# Case study: a nanobody against a bacterial CBS domain protein

The target is a CBS domain-containing protein from an *Elusimicrobiota* bacterium; the sequence used may be one domain of it. The binder is a nanobody, a single antibody domain that usually makes contact through three loops, CDR1 to CDR3.

Target sequence: MICPDCAHVNIDGADNCEECNTDLSAVCAAPQGLTKKIIEGTIADLQPRDAITVDPRQSIPDVIKLMREKKTGCILVVENGDVSGIMTERDLLFGVAGVKDPEDADMMALMHPDPVCLKEDDPVSFAFHHMSVGGFRHIPILRQSGTLGMISARDLLSYLSPPK

Starting binder sequence: QVQLVESGGGLVQAGGSLRLSCAASGFTIEDYFMAWYRQAPGKEREWVAAILGISDPPKYADSVKGRFTISRDNAKNTVYLQMNSLKPEDTAVYYCYVNAGSGYWGQGTQVTVSA

Co-folded model of the target and the binder:
């Protein structure tokens, strides 16, 4: 069993990671069929969508326009090719509400810096852990191609649902 | 599919000028964030200049302010970087970047400024 926080290999059925003490019981408690999908699946199986990205030099009005055009509630802030942060529609609403002119809103102050990122070959259990225990609704994906992806809690739920 | 093709690089004397072009295809550049970056050997890629969507003025790194000008021609779907008063420290591979929903990079064009 690989720890989703530190990647340390633990004995199957361990309640906590022996290296970082992360609670592993949520992964082990999954139903038998769901446990198999969580343990054996990879992030690639969730079919991450292309991430919608912005640069911190862009104005908040331009970011809002982009989010509407792309119909997304979540964006990545990317500076010099590196993910610097993640920002939601809710974060943008707080930014606009705090200033007279949306152009005066400060993207760097509104974003959540240094988000937890996963890779395509990471286990689905990592996404399950961060969304269920960590409370994240979106997770950035670092693709081998160098492109950025995104998964949501809805993507995870769809993956865990029976085929119909 | 989004593609960016840089051109206009080359060898130039210090104090000289070059104009880089970035021809875009697969999207219309009109309101998108576009930028030039550069990478010198053994150094990290660094931002040089940006042209924003509707209302924001162009922005420049301090090292190029007053010497470089970014512009675009929507009819040709092309972004330009006019580089004047070139210095040896401007020697790098120059990359065009667009945020058209996602980040896309060109293949780069070499600029070499001799002393």
């Amino acid at each position: 069993m690989i720890c989703p926080d530190c990647a340390h290999v633990n004995i199957d059925g361990a309640d906590n990671c022996e290296e970082c003490n992360t609670d592993l019981s949520a992964v082990c408690a999954a139903p038998q069929g769901l446990t198999k999908k969580i343990i054996e699946g990879t992030i690639a199986d969730l079919q991450p969508r292309d991430a919608i990205t912005v640069d911190p030099r862009q104005s908040i009005p331009d970011v809002i326009k982009l989010m509407r055009e792309k119909k997304t509630g979540c964006i990545l802030v990317v500076e010099n090719g590196d993910v610097s942060g993640i920002m939601t529609e809710r974060d943008l609403l707080f930014g606009v509400a705090g200033v007279k002119d949306p152009e005066d809103a400060d993207m760097m102050a509104l974003m959540h810096p240094d988000p937890v990122c996963l890779k395509e070959d990471d286990p689905v259990s990592f996404a399950f852990h961060h969304m269920s225990v960590g409370g994240f609704r979106h997770i950035p994906i670092l693709r081998q191609s160098g492109t950025l992806g995104m998964i949501s809690a809805r993507d995870l739920l769809s993956y865990l649902s029976p085929p119909k | 599919q989004v593609q960016l093709v840089e051109s206009g690089g080359g060898l130039v004397q210090a104090g000289g000028s070059l104009r880089l072009s970035c021809a875009a295809s697969g999207f219309t550049i009109e309101d998108y964030f576009m930028a030039w970056y550069r990478q010198a050997p053994g150094k990290e890629r660094e931002w040089v200049a940006a042209i924003l969507g509707i209302s924001d003025p162009p922005k420049y790194a301090d090292s190029v302010k007053g010497r470089f000008t970014i512009s675009r021609d929507n009819a040709k779907n092309t972004v330009y970087l006019q580089m004047n008063s070139l210095k040896p420290e401007d020697t790098a591979v120059y990359y065009c970047y667009v945020n058209a929903g996602s980040g896309y990079w060109g293949q780069g064009t070499q600029v070499t400024v001799s002393a």

Residues are numbered sequentially along each chain, not by an antibody scheme. No binder described here was made or assayed: the structures and the effects on binding alike are computed.

The modelled site on the target combined a helical face (Pro61, Asp62, Lys65, Leu66, Glu69, Lys70, with Glu103 from another helix), a strand (Ile52 to Val54) and loop residues (Ala51, Asp55, Arg57, Gln58, Ser59, Asn80). In the starting design, binder Asp31 in CDR1 formed a salt bridge with target Lys65, while binder Phe33 packed against Asp55, Arg57 and Gln58. In CDR2, Leu52 packed on Gln58, and Asp56 hydrogen-bonded to Ser59 but lay near the like-charged Asp62 and Glu103. In CDR3, Asn99 and Gly101 hydrogen-bonded to Thr53. Framework residues Tyr37 and Trp47 reached Asp55 and Arg57.

Each mutant below was compared with the incumbent, the best design so far; the starting design was the first.

## 1. N99Y

This mutant placed tyrosine at Asn99 in CDR3. For the binder carrying N99Y, association with the target was predicted to be disfavored relative to the incumbent, which was retained. Asn99 had used its side chain to hydrogen-bond to the backbone of target Thr53 and to Gln58. The model gave no reliable placement for the mutant, so the fate of those bonds is unknown. A plausible reason is that the much larger tyrosine could not replace the compact amide.

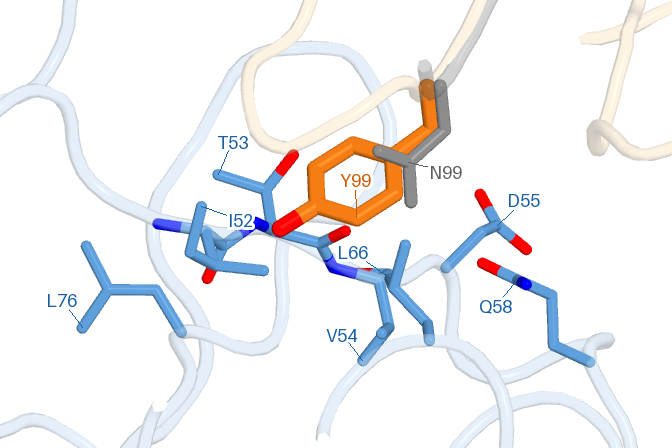
The N99Y substitution laid onto the earlier design's pose, with the old side chain in gray, the new one in orange and target residues, including Thr53 and Gln58, in blue. The close-ups each come from a single predicted structure, whose polar contacts are dashed; the description keeps to bonds found in a majority of the models.

## 2. G103Q

Here glutamine replaced Gly103, near the end of CDR3. Per the run, G103Q appeared to compromise predicted binding, and the incumbent stayed in place. Gly103 had made only slight contact with target Thr53, so little direct interaction was at stake. The mutant's pose was too uncertain to read new contacts from. The likeliest cause is size: glutamine adds a long side chain where glycine had none.

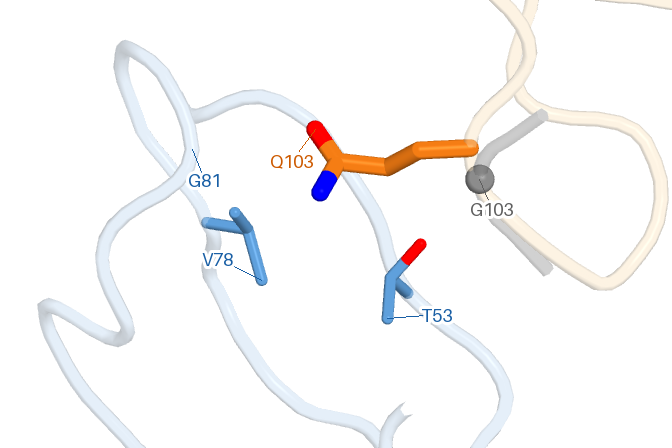
The G103Q substitution, with target residues Thr53, Val78 and Gly81.

## 3. D31E

This mutant exchanged Asp31 in CDR1 for glutamate. Predicted binding verdict, D31E in the binder: worsened. The incumbent was unchanged. Asp31 had packed against target Lys65 and formed a salt bridge with it. Glutamate carries the same negative charge, yet the interface could not be modelled with confidence. Because charge was conserved, the extra length of the side chain is the probable culprit.

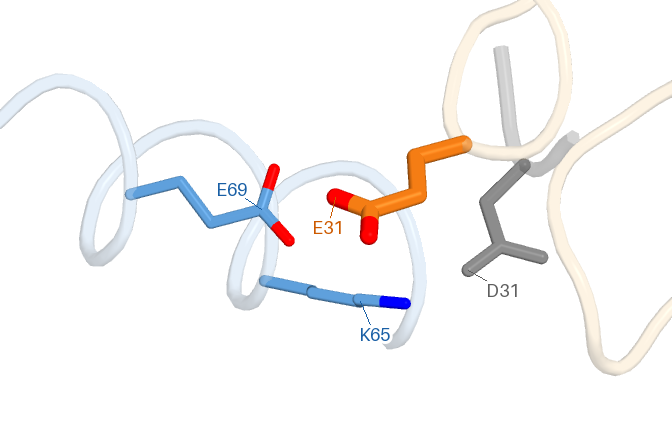
The D31E substitution, with target residues Lys65 and Glu69.

## 4. N99P

Asn99 was substituted again, this time by proline. For the binder carrying N99P, association with the target was predicted to be strongly disfavored relative to the incumbent, which again stood. The original asparagine had bonded to the Thr53 backbone and to Gln58 on the target. No trustworthy pose emerged for the mutant, but proline's side chain cannot hydrogen-bond, which may explain at least part of the large predicted loss.

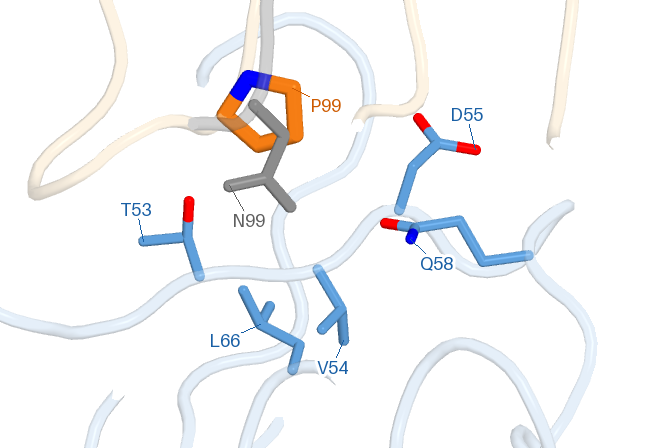
The N99P substitution laid onto the earlier design's pose, with target residues including Thr53, Asp55 and Gln58.

## 5. I54W

Tryptophan took the place of Ile54 in CDR2. Per the run, I54W appeared to compromise predicted binding by a large margin, and the incumbent was kept. Ile54 had only grazed target Lys65, on the helical face. The model did not settle on a dependable arrangement for the mutant. The bulk of tryptophan, far greater than that of isoleucine, may have been more than this part of the interface could accommodate.

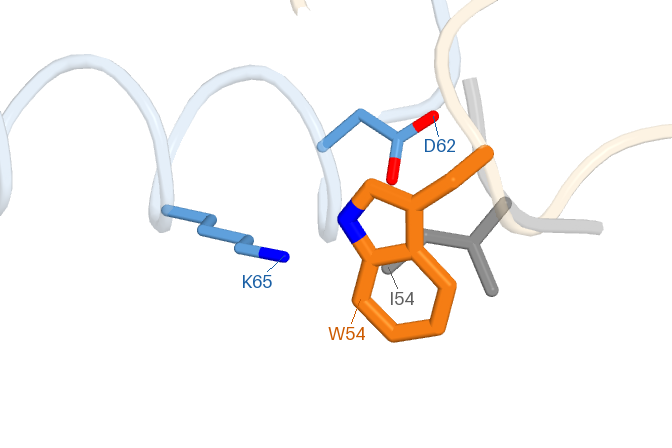
The I54W substitution, with target residues Asp62 and Lys65.

## 6. G101W

This mutant carried tryptophan at Gly101 in CDR3. Predicted binding verdict, G101W in the binder: steady. With no clear gain, the incumbent was retained. Gly101 had shared a backbone-to-backbone hydrogen bond with target Thr53. In the mutant the whole pose shifted: Trp101 packed on target Asp50 and bonded through its backbone to Leu148. Asn99 lost its bonds to Thr53 and Gln58, and Tyr37 exchanged Asp55 for Asn80. Elsewhere, Leu52 packed on Arg57 and the Ile54 backbone bonded to Asp62. The new contacts seem to have roughly offset the lost ones.

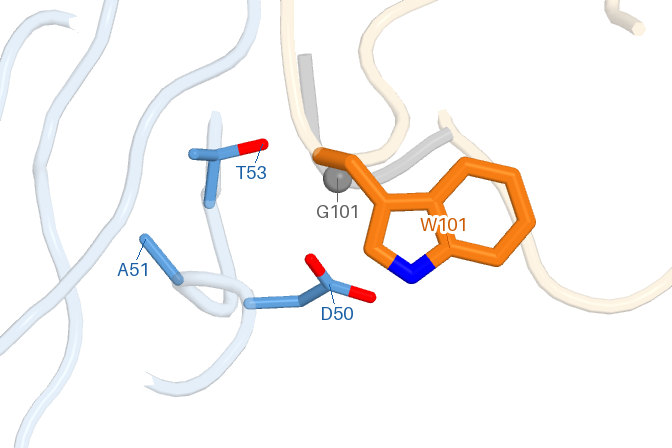
The G101W substitution, with the old binder laid onto the new pose and target residues Asp50, Ala51 and Thr53.

## 7. Y32F and I54V

Two substitutions were made together: phenylalanine for Tyr32 in CDR1 and valine for Ile54 in CDR2. For the binder carrying Y32F and I54V, association with the target was predicted to be disfavored relative to the incumbent, which remained. Tyr32 had brushed target Glu69, and Ile54 had brushed Lys65. The mutant's pose was not well determined. One change removed a hydroxyl and the other trimmed a hydrophobic side chain; either could have contributed, and this pair cannot separate them.

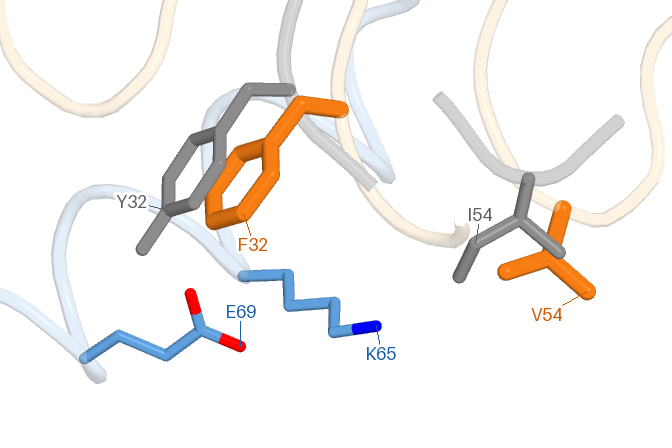
The Y32F and I54V substitutions, with target residues Lys65 and Glu69.

## 8. F33P

In this mutant proline replaced Phe33 in CDR1. Per the run, F33P appeared to compromise predicted binding, so the incumbent held. Phe33 had packed across target Asp55, Arg57 and Gln58, a broad contact with the loop. The mutant's own contacts could not be assigned with confidence. Loss of the aromatic ring offers a reasonable explanation, since proline has a much smaller surface to offer.

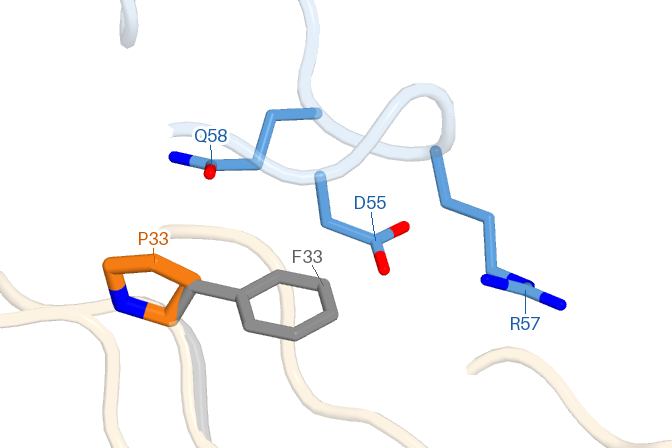
The F33P substitution laid onto the earlier design's pose, with target residues Asp55, Arg57 and Gln58.

## 9. S55F

Ser55 in CDR2 was changed to phenylalanine. Predicted binding verdict, S55F in the binder: worsened. The incumbent was not replaced. Ser55 had lain at the margin of target Glu103, touching it only lightly. No firm pose was obtained for the mutant. A large, nonpolar ring is a poor chemical match for an acidic neighbor, which may account for the result.

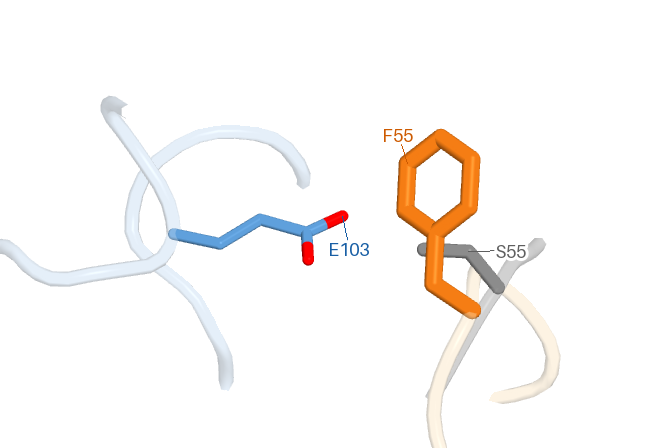
The S55F substitution laid onto the earlier design's pose, with target residue Glu103.

## 10. G53A

This mutant placed alanine at Gly53 in CDR2. For the binder carrying G53A, association with the target was predicted to be strongly favored over the incumbent, and the mutant became the new incumbent. Gly53 had scarcely met target Asp62; the backbone of Ala53 hydrogen-bonded to it. Ile54 now packed on Pro61, the Arg45 backbone bonded to Asn80, and Tyr37 bonded to Arg57. Asp56 lost its bond to Ser59 but also its unfavorable proximity to Asp62. The added methyl group is small, so the benefit probably came through this wider rearrangement.

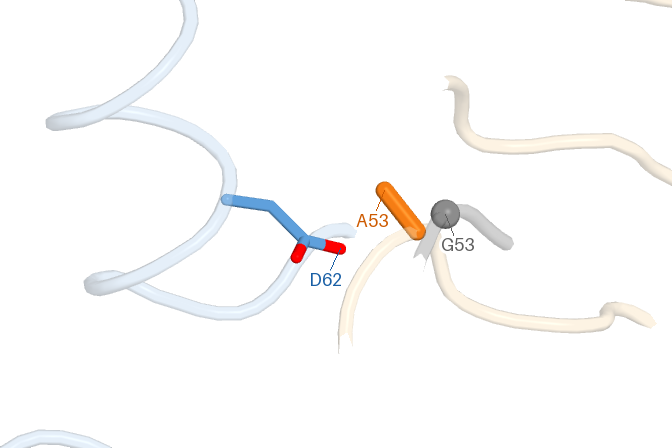
The G53A substitution, with target residue Asp62.

## 11. Y97A

Alanine replaced Tyr97 in CDR3. Per the run, Y97A appeared to compromise predicted binding severely, and the G53A design remained the incumbent. Tyr97 had made only a light contact with target Asp55, so the direct interaction seems too small to explain the size of the effect. The mutant's pose was unresolved. Removing nearly the whole aromatic side chain may have disturbed the surrounding loop.

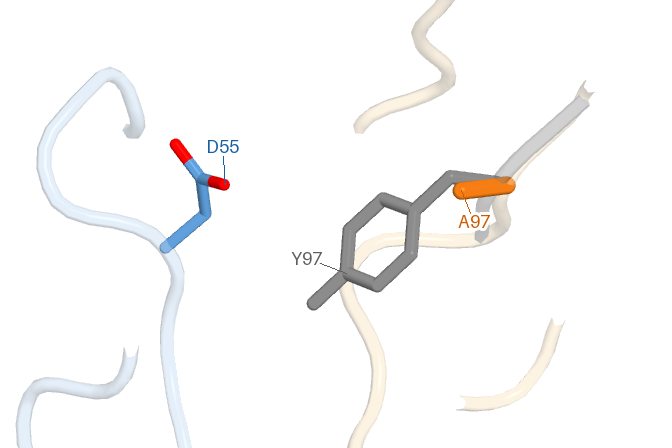
The Y97A substitution laid onto the earlier design's pose, with target residue Asp55.

## 12. F33L

This mutant put leucine at Phe33 in CDR1. Predicted binding verdict, F33L in the binder: much worsened. The incumbent stood. Phe33 had packed on target Asp55, Arg57 and Gln58, as it did in the starting design. The mutant yielded no settled pose. Leucine is also hydrophobic, so greasiness alone was apparently not enough; as with proline at this position, the missing feature was the aromatic ring.

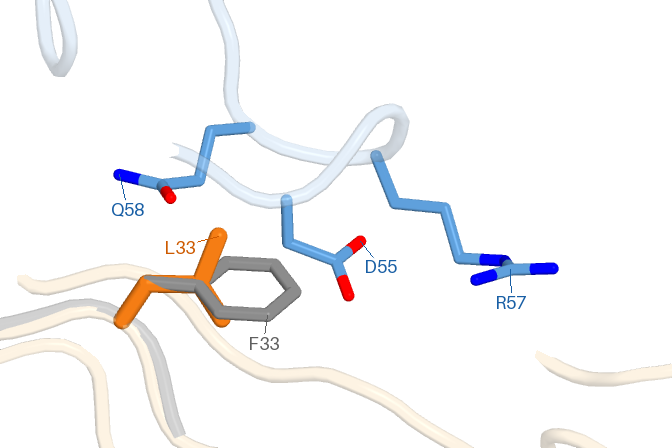
The F33L substitution laid onto the earlier design's pose, with target residues Asp55, Arg57 and Gln58.

## 13. Y97I

Tyr97 was substituted once more, now by isoleucine. For the binder carrying Y97I, association with the target was predicted to be strongly disfavored relative to the incumbent, which was kept. The tyrosine's slight contact with target Asp55 was again all that lay directly at stake, and the mutant could not be placed reliably. Isoleucine restores bulk that alanine lacks, but neither has tyrosine's ring or hydroxyl, one or both of which may be needed.

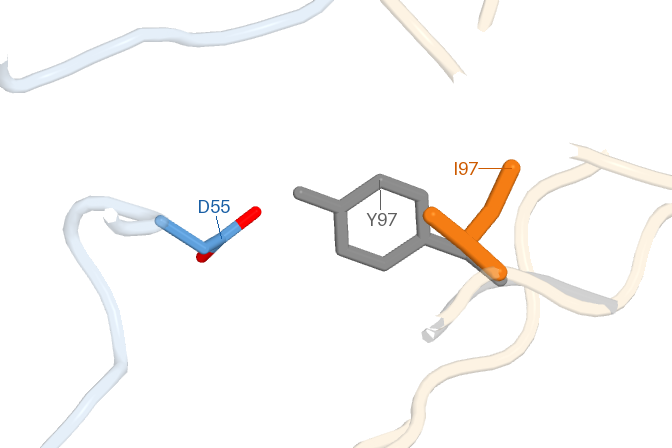
The Y97I substitution laid onto the earlier design's pose, with target residue Asp55.

## 14. L52N

In this mutant asparagine replaced Leu52 in CDR2. Per the run, L52N appeared to boost predicted binding, and the mutant became the incumbent, carrying G53A with it. Leu52 had touched target Arg57, Gln58, Ser59 and Asp62 only lightly. Asn52 packed on Gln58, Ser59 and Asp62, and its side chain hydrogen-bonded to the Ser59 backbone. A polar amide probably suits these polar neighbors better than a hydrocarbon side chain.

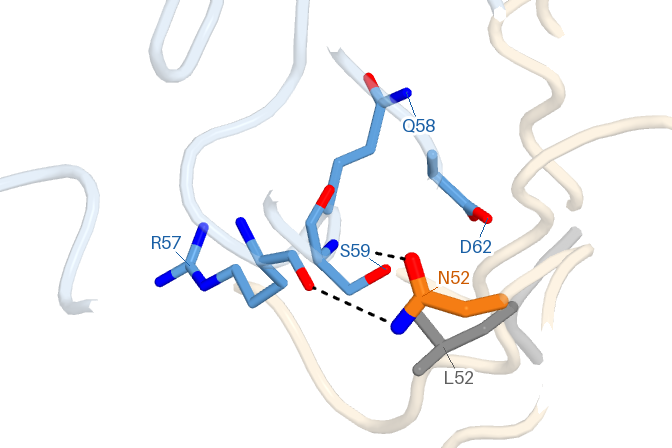
The L52N substitution, with target residues Arg57, Gln58, Ser59 and Asp62.

## 15. I54F and P57S

Two CDR2 substitutions were combined: phenylalanine for Ile54 and serine for Pro57. Predicted binding verdict, I54F and P57S in the binder: steady. The incumbent was retained. Ile54 had packed on target Pro61, Asp62 and Lys65, with a backbone hydrogen bond to Asp62; Phe54 kept only the packing on Lys65. Residue 57 had no lasting target contact before or after. Asp56 moved out of the neighborhood of like-charged Glu103, which may have helped to balance the losses.

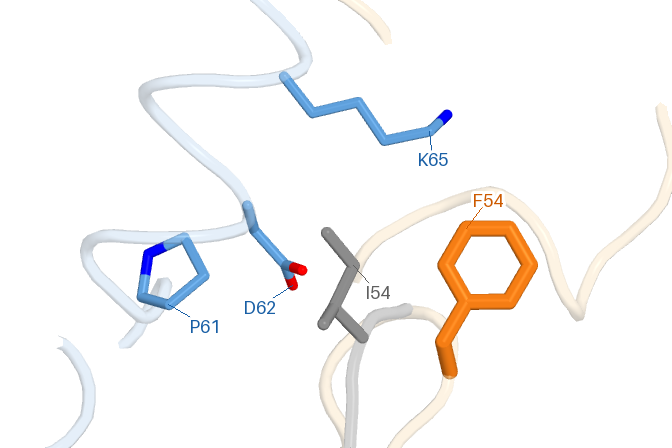
The I54F substitution from the double mutant, with target residues Pro61, Asp62 and Lys65.

## 16. I54F

This mutant carried phenylalanine at Ile54 alone. For the binder carrying I54F, association with the target was predicted to be on par with the incumbent, which stayed. Phe54 preserved the packing on target Pro61, Asp62 and Lys65 but lost the backbone bond to Asp62. Asn52 no longer packed on Gln58, whereas Asp56 bonded to Ser59 and the Gly101 backbone to Thr53. Gains and losses appear to have canceled, with one hydrophobic side chain standing in for another.

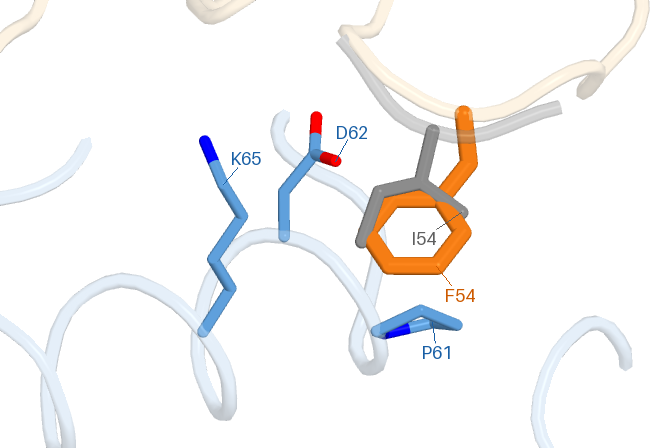
The I54F substitution on its own, with target residues Pro61, Asp62 and Lys65.

## 17. P57S and A100I

Serine replaced Pro57 in CDR2, and isoleucine replaced Ala100 in CDR3. Per the run, P57S and A100I together appeared to boost predicted binding, and the double mutant became the incumbent. The contacts do not explain why: residue 57 still lacked a steady target contact, and residue 100 kept the same backbone hydrogen bond to target Lys70. Neither substitution was tested alone, so the credit cannot be divided.

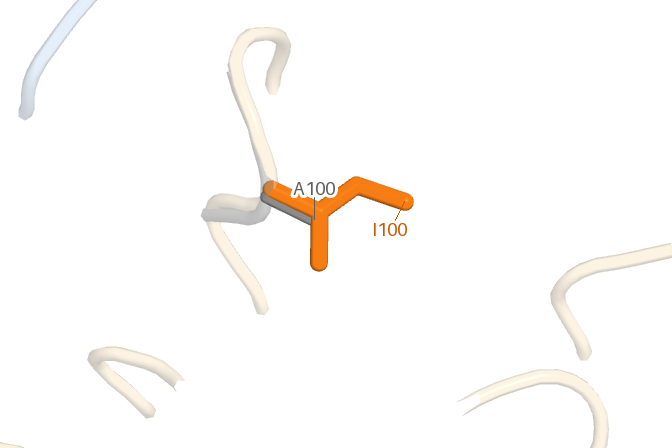
The A100I substitution, with no target residue close enough to be drawn.

## The final design

The best design overall was this last double mutant, which combined L52N, G53A, P57S and A100I. It was predicted to bind far better than the starting design, with a confidently modelled interface.

Final binder sequence: QVQLVESGGGLVQAGGSLRLSCAASGFTIEDYFMAWYRQAPGKEREWVAAINAISDSPKYADSVKGRFTISRDNAKNTVYLQMNSLKPEDTAVYYCYVNIGSGYWGQGTQVTVSA

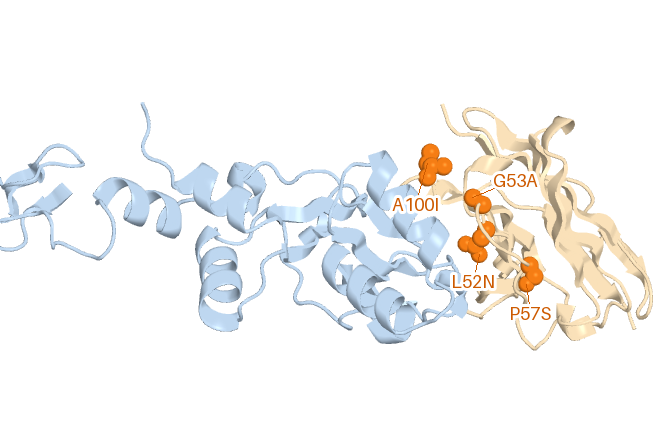
The whole final complex, with the target in pale blue, the binder in pale orange and the side chains that differ from the start as orange spheres.

## What this target wants from a binder

The predictions favor a binder that grips the Asp55 to Ser59 loop and the neighboring helical face together. In CDR1, position 33 needs an aromatic side chain against Asp55, Arg57 and Gln58; proline and leucine both fared worse. Position 31 favors aspartate near Lys65, and the longer glutamate was no substitute. Tyr32 met Glu69 in the final model, though its importance was never isolated.

In CDR2, asparagine at 52 suited the polar surface of Gln58, Ser59 and Asp62, and alanine at 53 was preferred to glycine. Position 54 calls for a hydrophobic side chain of moderate size: isoleucine and phenylalanine were on par, while tryptophan, tried in an earlier background, fared far worse. Small, polar Ser55 is favored beside Glu103 over phenylalanine. Extra negative charge near Asp62 and Glu103 is best avoided on general grounds, although no mutant tested this directly.

In CDR3, tyrosine at 97 should be kept, since alanine and isoleucine were both strongly disfavored. Asparagine at 99 is preferred for its bonds to Thr53 and Gln58, although the shifted pose of G101W held its predicted binding without them. Glycine is the safer choice at 103. The benefit of P57S with A100I is best treated as belonging to the pair.